Engineer: The target is filamentous hemagglutinin: MQTKVDVAVMIGSGVPASLRAAGQSVCWVVLLNGERRGTAFSSREEAQECKAAWLAQLNAEAPDSLH

The starting minibinder is: QIRLLEEGNFVVIIPPEHEHPNEYVVQVYTILVRKTRKARRYLRLLRLYGRIAAVYPMYVVVRVRVSRKVLPRIIDRLAEIANQ

Computed backbone of the complex, before any changes:
């Protein structure tokens, strides 16, 4: 059993107003098992860093991580 | 995945489960297009890169074959349609 972490792209009115005011109509979000977690990011790089942090945290909490 | 569309988004792009490390390798992206007045414009664009995989009452699923290098260009074109 493993948690699936993905980075998805959203285009449309769901992009936060602060990003749209800055001229951005695209955002990136992190999905845990298909469910959005956290804030929308203004770049793919930020979302990928968030994904990496989630993966590191999940691995540290697993029992076999004690090795 | 439909939950992202319910948040008011018109297009959602989901990457393949295992992204290839080489950015030039063609991969399959799953794109959800909400059925709005702009849907035909989004589909006309996406049809250049892939095919419609399923049609549901509220949205259409398109599977496009592009590399991670090319994907930003498609995103930019989708965003242009969204702003029109």
């Amino acid at each position: 059993m493993q948690t699936k972490v993905d980075v998805a792209v959203m285009i449309g009115s769901g992009v936060p107003a602060s990003l749209r005011a800055a001229g951005q109509s695209v955002c990136w979000v992190v999905l845990l098992n298909g469910e959005r977690r956290g804030t929308a990011f203004s770049s793919r790089e930020e979302a990928q860093e968030c994904k990496a942090a989630w993966l590191a945290q999940l691995n540290a909490e697993a029992p076999d991580s004690l090795h | 995945q439909i939950r992202l569309l319910e948040e008011g988004n018109f297009v959602v792009i989901i990457p393949p489960e295992h992204e290839h490390p080489n950015e030039y390798v063609v991969q399959v992206y799953t794109i959800l297009v909400r059925k709005t007045r702009k849907a035909r414009r989004y589909l006309r664009l996406l049809r250049l890169y892939g095919r419609i995989a399923a049609v549901y009452p509220m949205y259409v699923v398109v599977r496009v074959r592009v590399s991670r290098k090319v994907l930003p260009r498609i995103i930019d074109r989708l965003a242009e349609i969204a702003n029109q």

Analyst: Every structure here, and every gain, loss or tie in binding, is a computational estimate rather than a measurement.

Engineer: Can you tell me whether F10D improves this binder's affinity?

Analyst: Yes, predicted affinity improves, so F10D is kept. In the binder's first strand, Asp10 gives up the phenylalanine's packing against target Gly12 but retains the backbone hydrogen bond with target Ile11. Binder Gly8 gains a backbone-to-backbone bond with target Ser13. A small polar side chain may suit this target loop better than a ring.

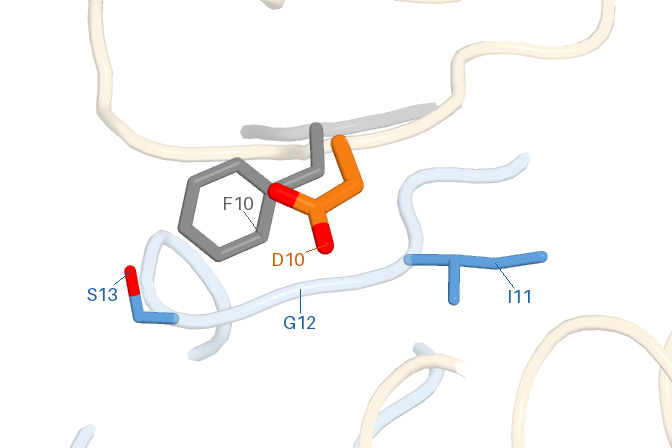
F10D, with the old side chain gray, the new one orange, and target Ile11, Gly12 and Ser13 blue. Only one of the repeated predictions is pictured each time, with dashes for its possible hydrogen bonds; the text counts only contacts that most of the models share.

Engineer: In the model, does E7S tighten or loosen the complex?

Analyst: Neither; modelled binding is about the same. The binder's first helix loses its salt bridge to target Arg36, and Ser7 only grazes target Gly14. The bridge seems dispensable, though Glu7 stays.

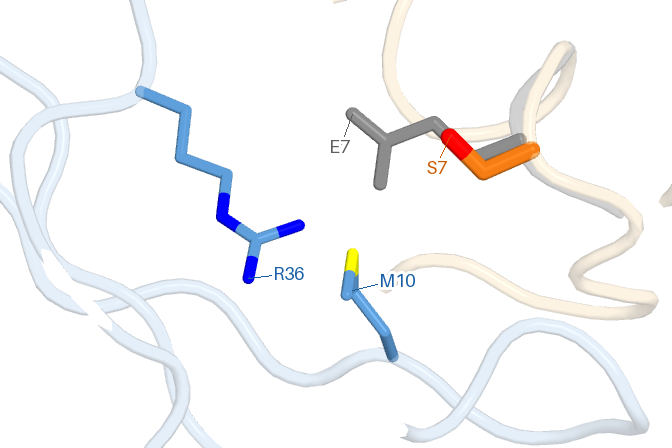
E7S beside target Met10 and Arg36.

Engineer: True or false: relative to the running best, E7S with N9A would favor binding.

Analyst: False; predicted binding is essentially unaffected, so neither is adopted. The salt bridge goes again. In the binder's loop, Ala9 keeps target Met10 but loses the asparagine's contacts with target Ile11 and Gly14. Binder Gly8 switches its backbone partner from target Ser13 to Gly14, which may compensate.

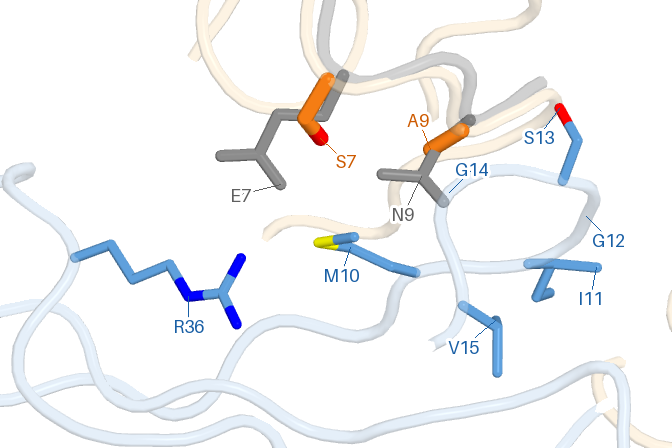
N9A and E7S with target Met10 through Val15 and Arg36.

Engineer: What happens to binding if we go with E7F?

Analyst: Nothing much in the prediction, and the running best stands. Binder Phe7 trades the bridge to target Arg36 for packing against target Met10. Acidic, small and aromatic side chains thus all seem tolerated here.

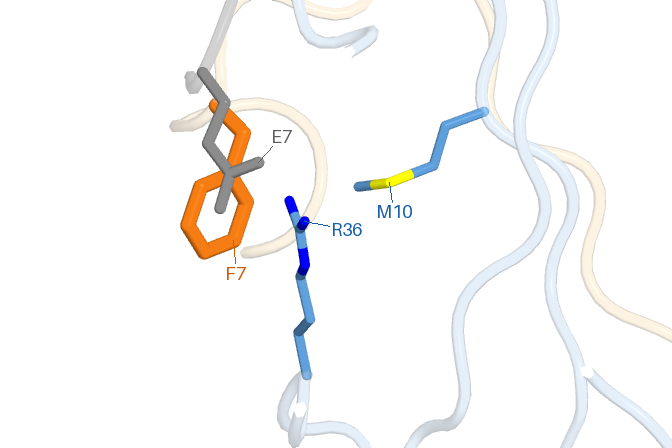
E7F beside target Met10 and Arg36.

Engineer: Briefly, how does the E19V variant fare against the running best?

Analyst: It is predicted to fare about equally and is set aside. Valine removes this binder loop's salt bridge to target Arg44 and finds no lasting contact, so that charge pair apparently adds little.

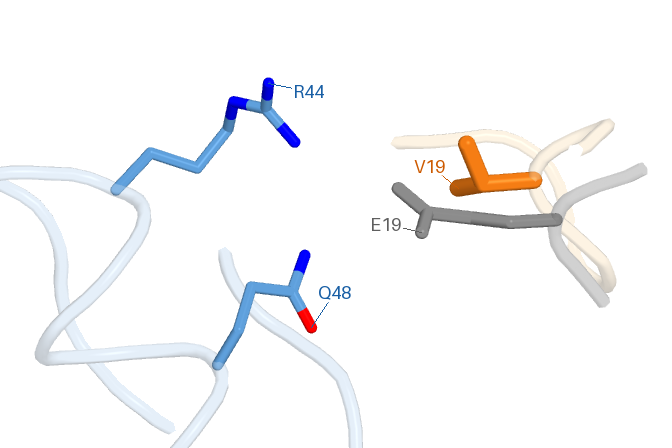
E19V with target Arg44 and Gln48.

Engineer: Should I expect N83G to boost binding?

Analyst: No, expect no real change. Asn83, in the binder's third helix, hydrogen-bonds to target Ser25, which glycine hardly reaches. The bond looks optional, but Asn83 remains.

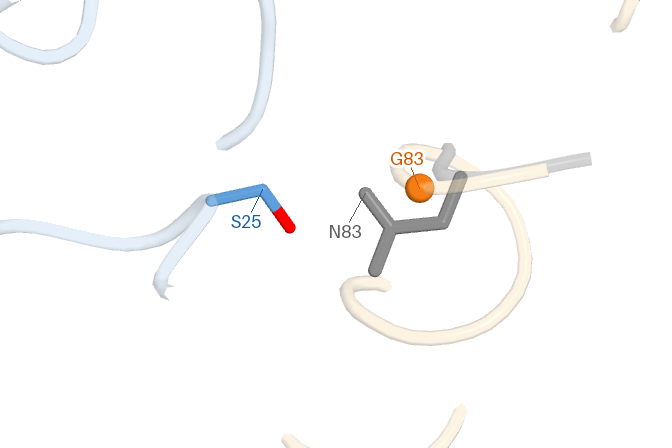
N83G beside target Ser25.

Engineer: Can you tell me whether D10I with A79S improves affinity?

Analyst: No, predicted affinity drops, and both are discarded. Binder Ile10 loses the backbone hydrogen bond with target Ile11, while Ser79 in the third helix skims the target just as alanine does. Disrupted strand pairing is a plausible cause, though neither substitution is tested alone.

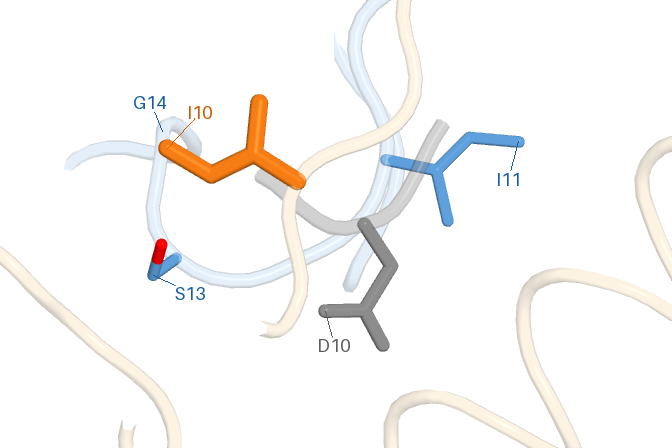
D10I with target Ile11, Ser13 and Gly14.

Engineer: Does Q1S with N9A tighten or loosen the modelled complex?

Analyst: It tightens the modelled complex, and both carry forward. Binder Ser1 hydrogen-bonds to the backbone of target Gly34, which glutamine only brushes. Binder Ala9 again rests on target Met10, as binder Gly8 pairs with target Gly14 and binder Leu4 reaches target Val29. The earlier tie involving N9A hints that Ser1 helps, but the pair may act together.

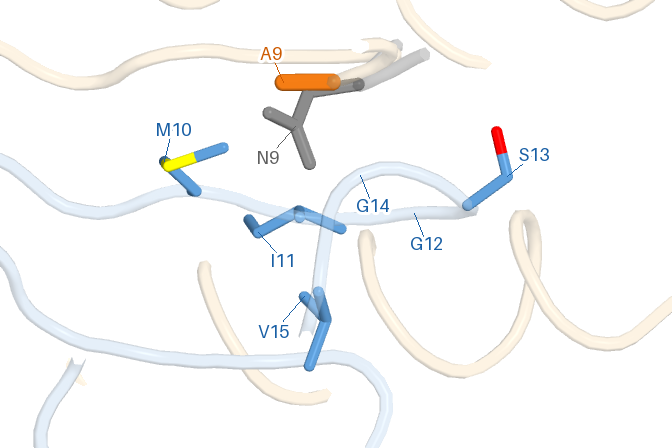
N9A with target Met10 through Val15.

Engineer: True or false: H20N, R41K and R51S together would favor binding.

Analyst: False; computed binding holds steady, and none is kept. These binder positions, in a loop, the second helix and the third strand respectively, make no persistent target contact before or after.

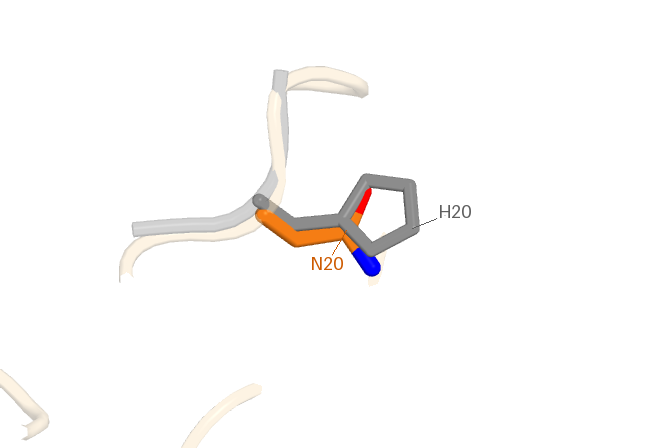
H20N, with no target residue near enough to draw.

Engineer: What happens if we go with I14L?

Analyst: Predicted binding improves, making this the running best. In the binder's first strand, isoleucine lightly touches target Ala8 and Leu31, and leucine only Ala8. Neighboring binder Pro15 gains packing against target Asp6. Moving the side chain's branch may let the strand settle differently, but its own contacts don't explain the gain.

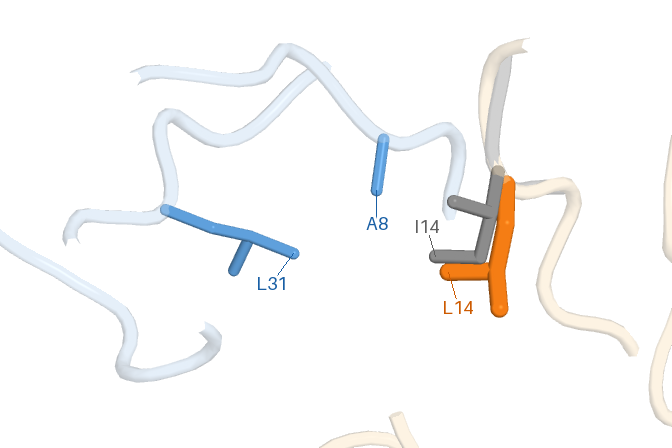
I14L beside target Ala8 and Leu31.

Engineer: How does the variant with S1F and I13V fare?

Analyst: It fares far worse in the prediction and is dropped. Binder Phe1 exchanges the hydrogen bond to target Gly34 for packing against target Leu31. In the first strand, binder Val13 keeps both the backbone bond and the packing with target Val9, despite being a carbon shorter. Terminal bulk or a looser strand fit could be responsible; the contacts don't explain so large a fall.

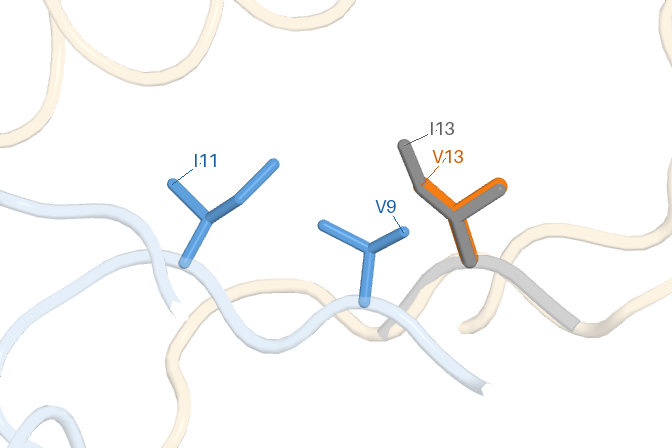
I13V beside target Val9 and Ile11.

Engineer: Should I expect R40K to boost binding?

Analyst: No, expect about the same. Both side chains are positive, and neither engages the target steadily from the binder's second helix. Arg40 stays.

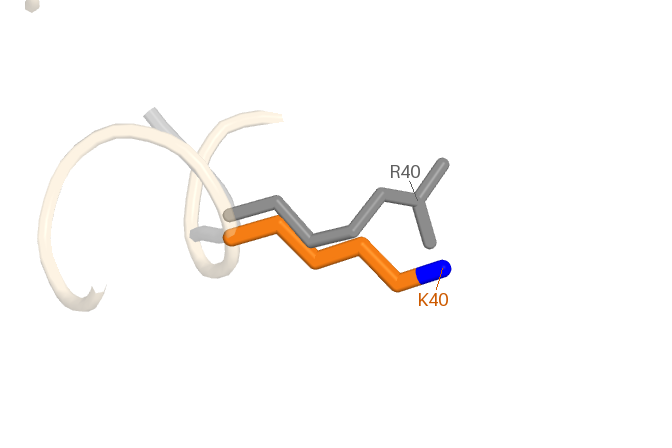
R40K, with no target residue close enough to show.

Engineer: Can you tell me whether V12I, R77E and A79V together improve affinity?

Analyst: Yes, computed affinity improves, and all three are kept. In the binder's third helix, Val79 nestles against target Ser25 and Val26, perhaps filling space that alanine leaves open. Binder position 12 still only grazes target Val9, and position 77 has no stable contact either way. Binder Asp10 and Arg34 gain hydrogen bonds to target Ser13, and binder Glu17 to target Lys4, although binder Val11 loses its packing with target Ile11. No single substitution can take the credit.

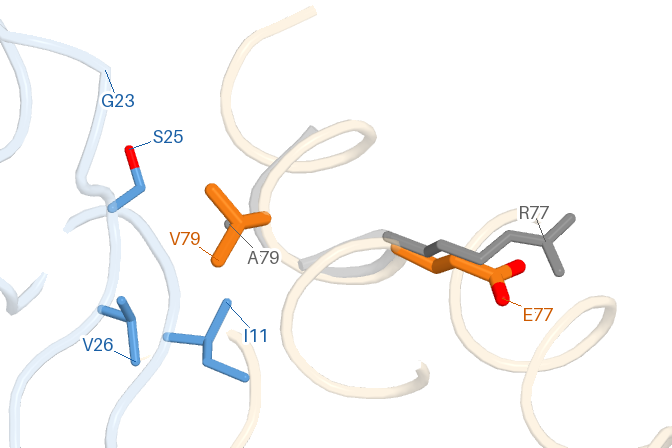
A79V and R77E with target Ile11, Gly23, Ser25 and Val26.

Engineer: Do L4N, A9S and D10N together tighten or loosen the complex?

Analyst: They loosen the modelled complex and are not adopted. From the first helix, binder Leu4 lies against target Met10, Val29, Leu31 and Arg36; polar asparagine holds none of them. Binder Ser9 and Asn10 preserve their predecessors' contacts. Lost hydrophobic packing is the likeliest explanation, though the bridge to target Arg36 and some bonding to target Ser13 also disappear.

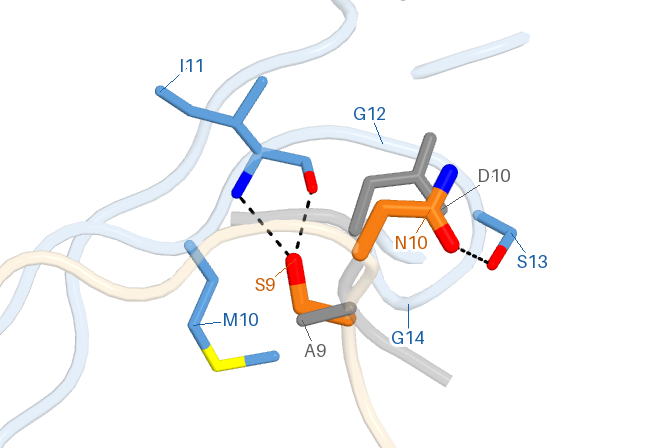
D10N and A9S with target Met10 through Gly14.

Engineer: True or false: L4F with G8H would favor binding.

Analyst: False; predicted binding is about level, so the running best stands. Binder Phe4 retains only target Leu31, while binder His8 keeps the backbone bond with target Gly14 but loses the one to Ser13. Position 4 may need hydrophobic character more than an exact shape.

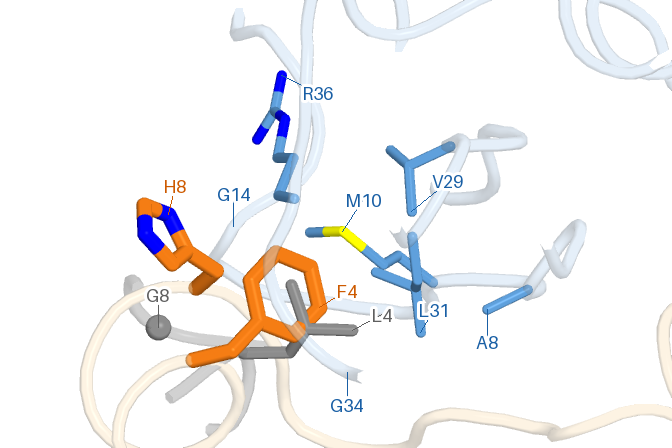
L4F and G8H with target residues including Met10, Gly14, Val29, Leu31 and Arg36.

Engineer: What happens if we go with A9E and V11L?

Analyst: Predicted binding gets weaker, and neither is kept. Binder Glu9 forms a salt bridge with target Arg36, and binder Leu11 adds packing against target Ile11. However, binder Glu7 loses its own bridge, Asp10 its bond to target Ser13, and Leu4 its contact with target Val29. The larger side chains may gain contacts at their neighbors' expense.

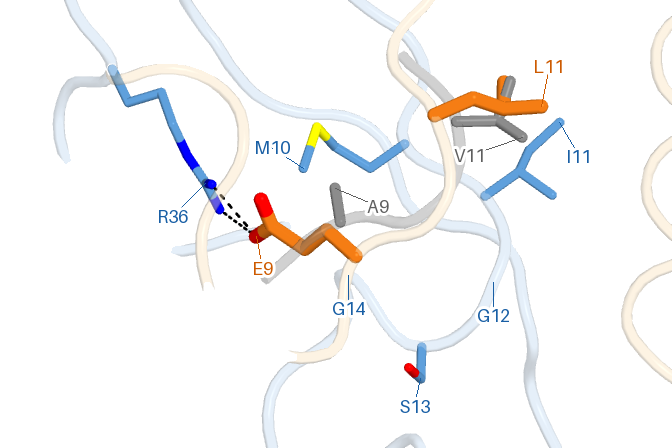
A9E and V11L with target Met10 through Gly14 and Arg36.

Engineer: Which design is best overall?

Analyst: The one carrying Q1S, N9A, F10D, V12I, I14L, R77E and A79V, predicted to bind far better than the start: SIRLLEEGADVIILPPEHEHPNEYVVQVYTILVRKTRKARRYLRLLRLYGRIAAVYPMYVVVRVRVSRKVLPRIIDELVEIANQ

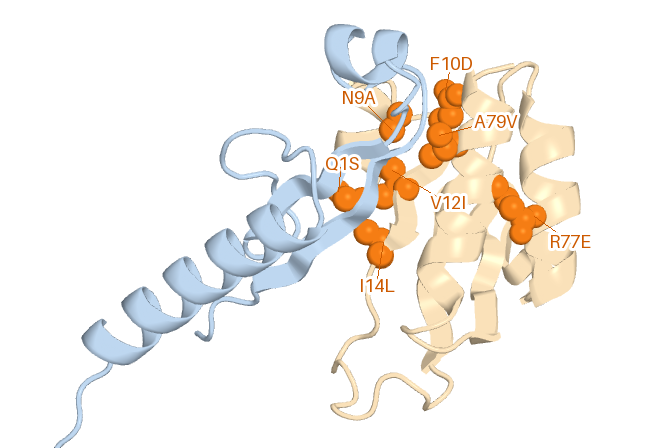
The final complex, with the target pale blue, the binder pale orange and side chains that differ from the start as orange spheres.

Engineer: What does this target want from a binder?

Analyst: The predictions favor a strand whose positions 10, 11 and 13 pair through the backbone with target Ile11 and Val9, with aspartate at 10, isoleucine at 13 and leucine at 14. Binder Gly8 and Ala9 fit against target Ser13, Gly14 and Met10. Hydrophobic side chains flank the strand: binder position 4 on the target's Met10 and Leu31 patch, and binder Ile75, Leu78 and Val79 against target Val9, Ile11 and Val26.

The salt bridges from binder positions 7 and 19 each appear optional. Judging from combined substitutions only, the predictions argue against a polar residue at 4, isoleucine at 10, phenylalanine at 1 with valine at 13, and glutamate at 9 with leucine at 11.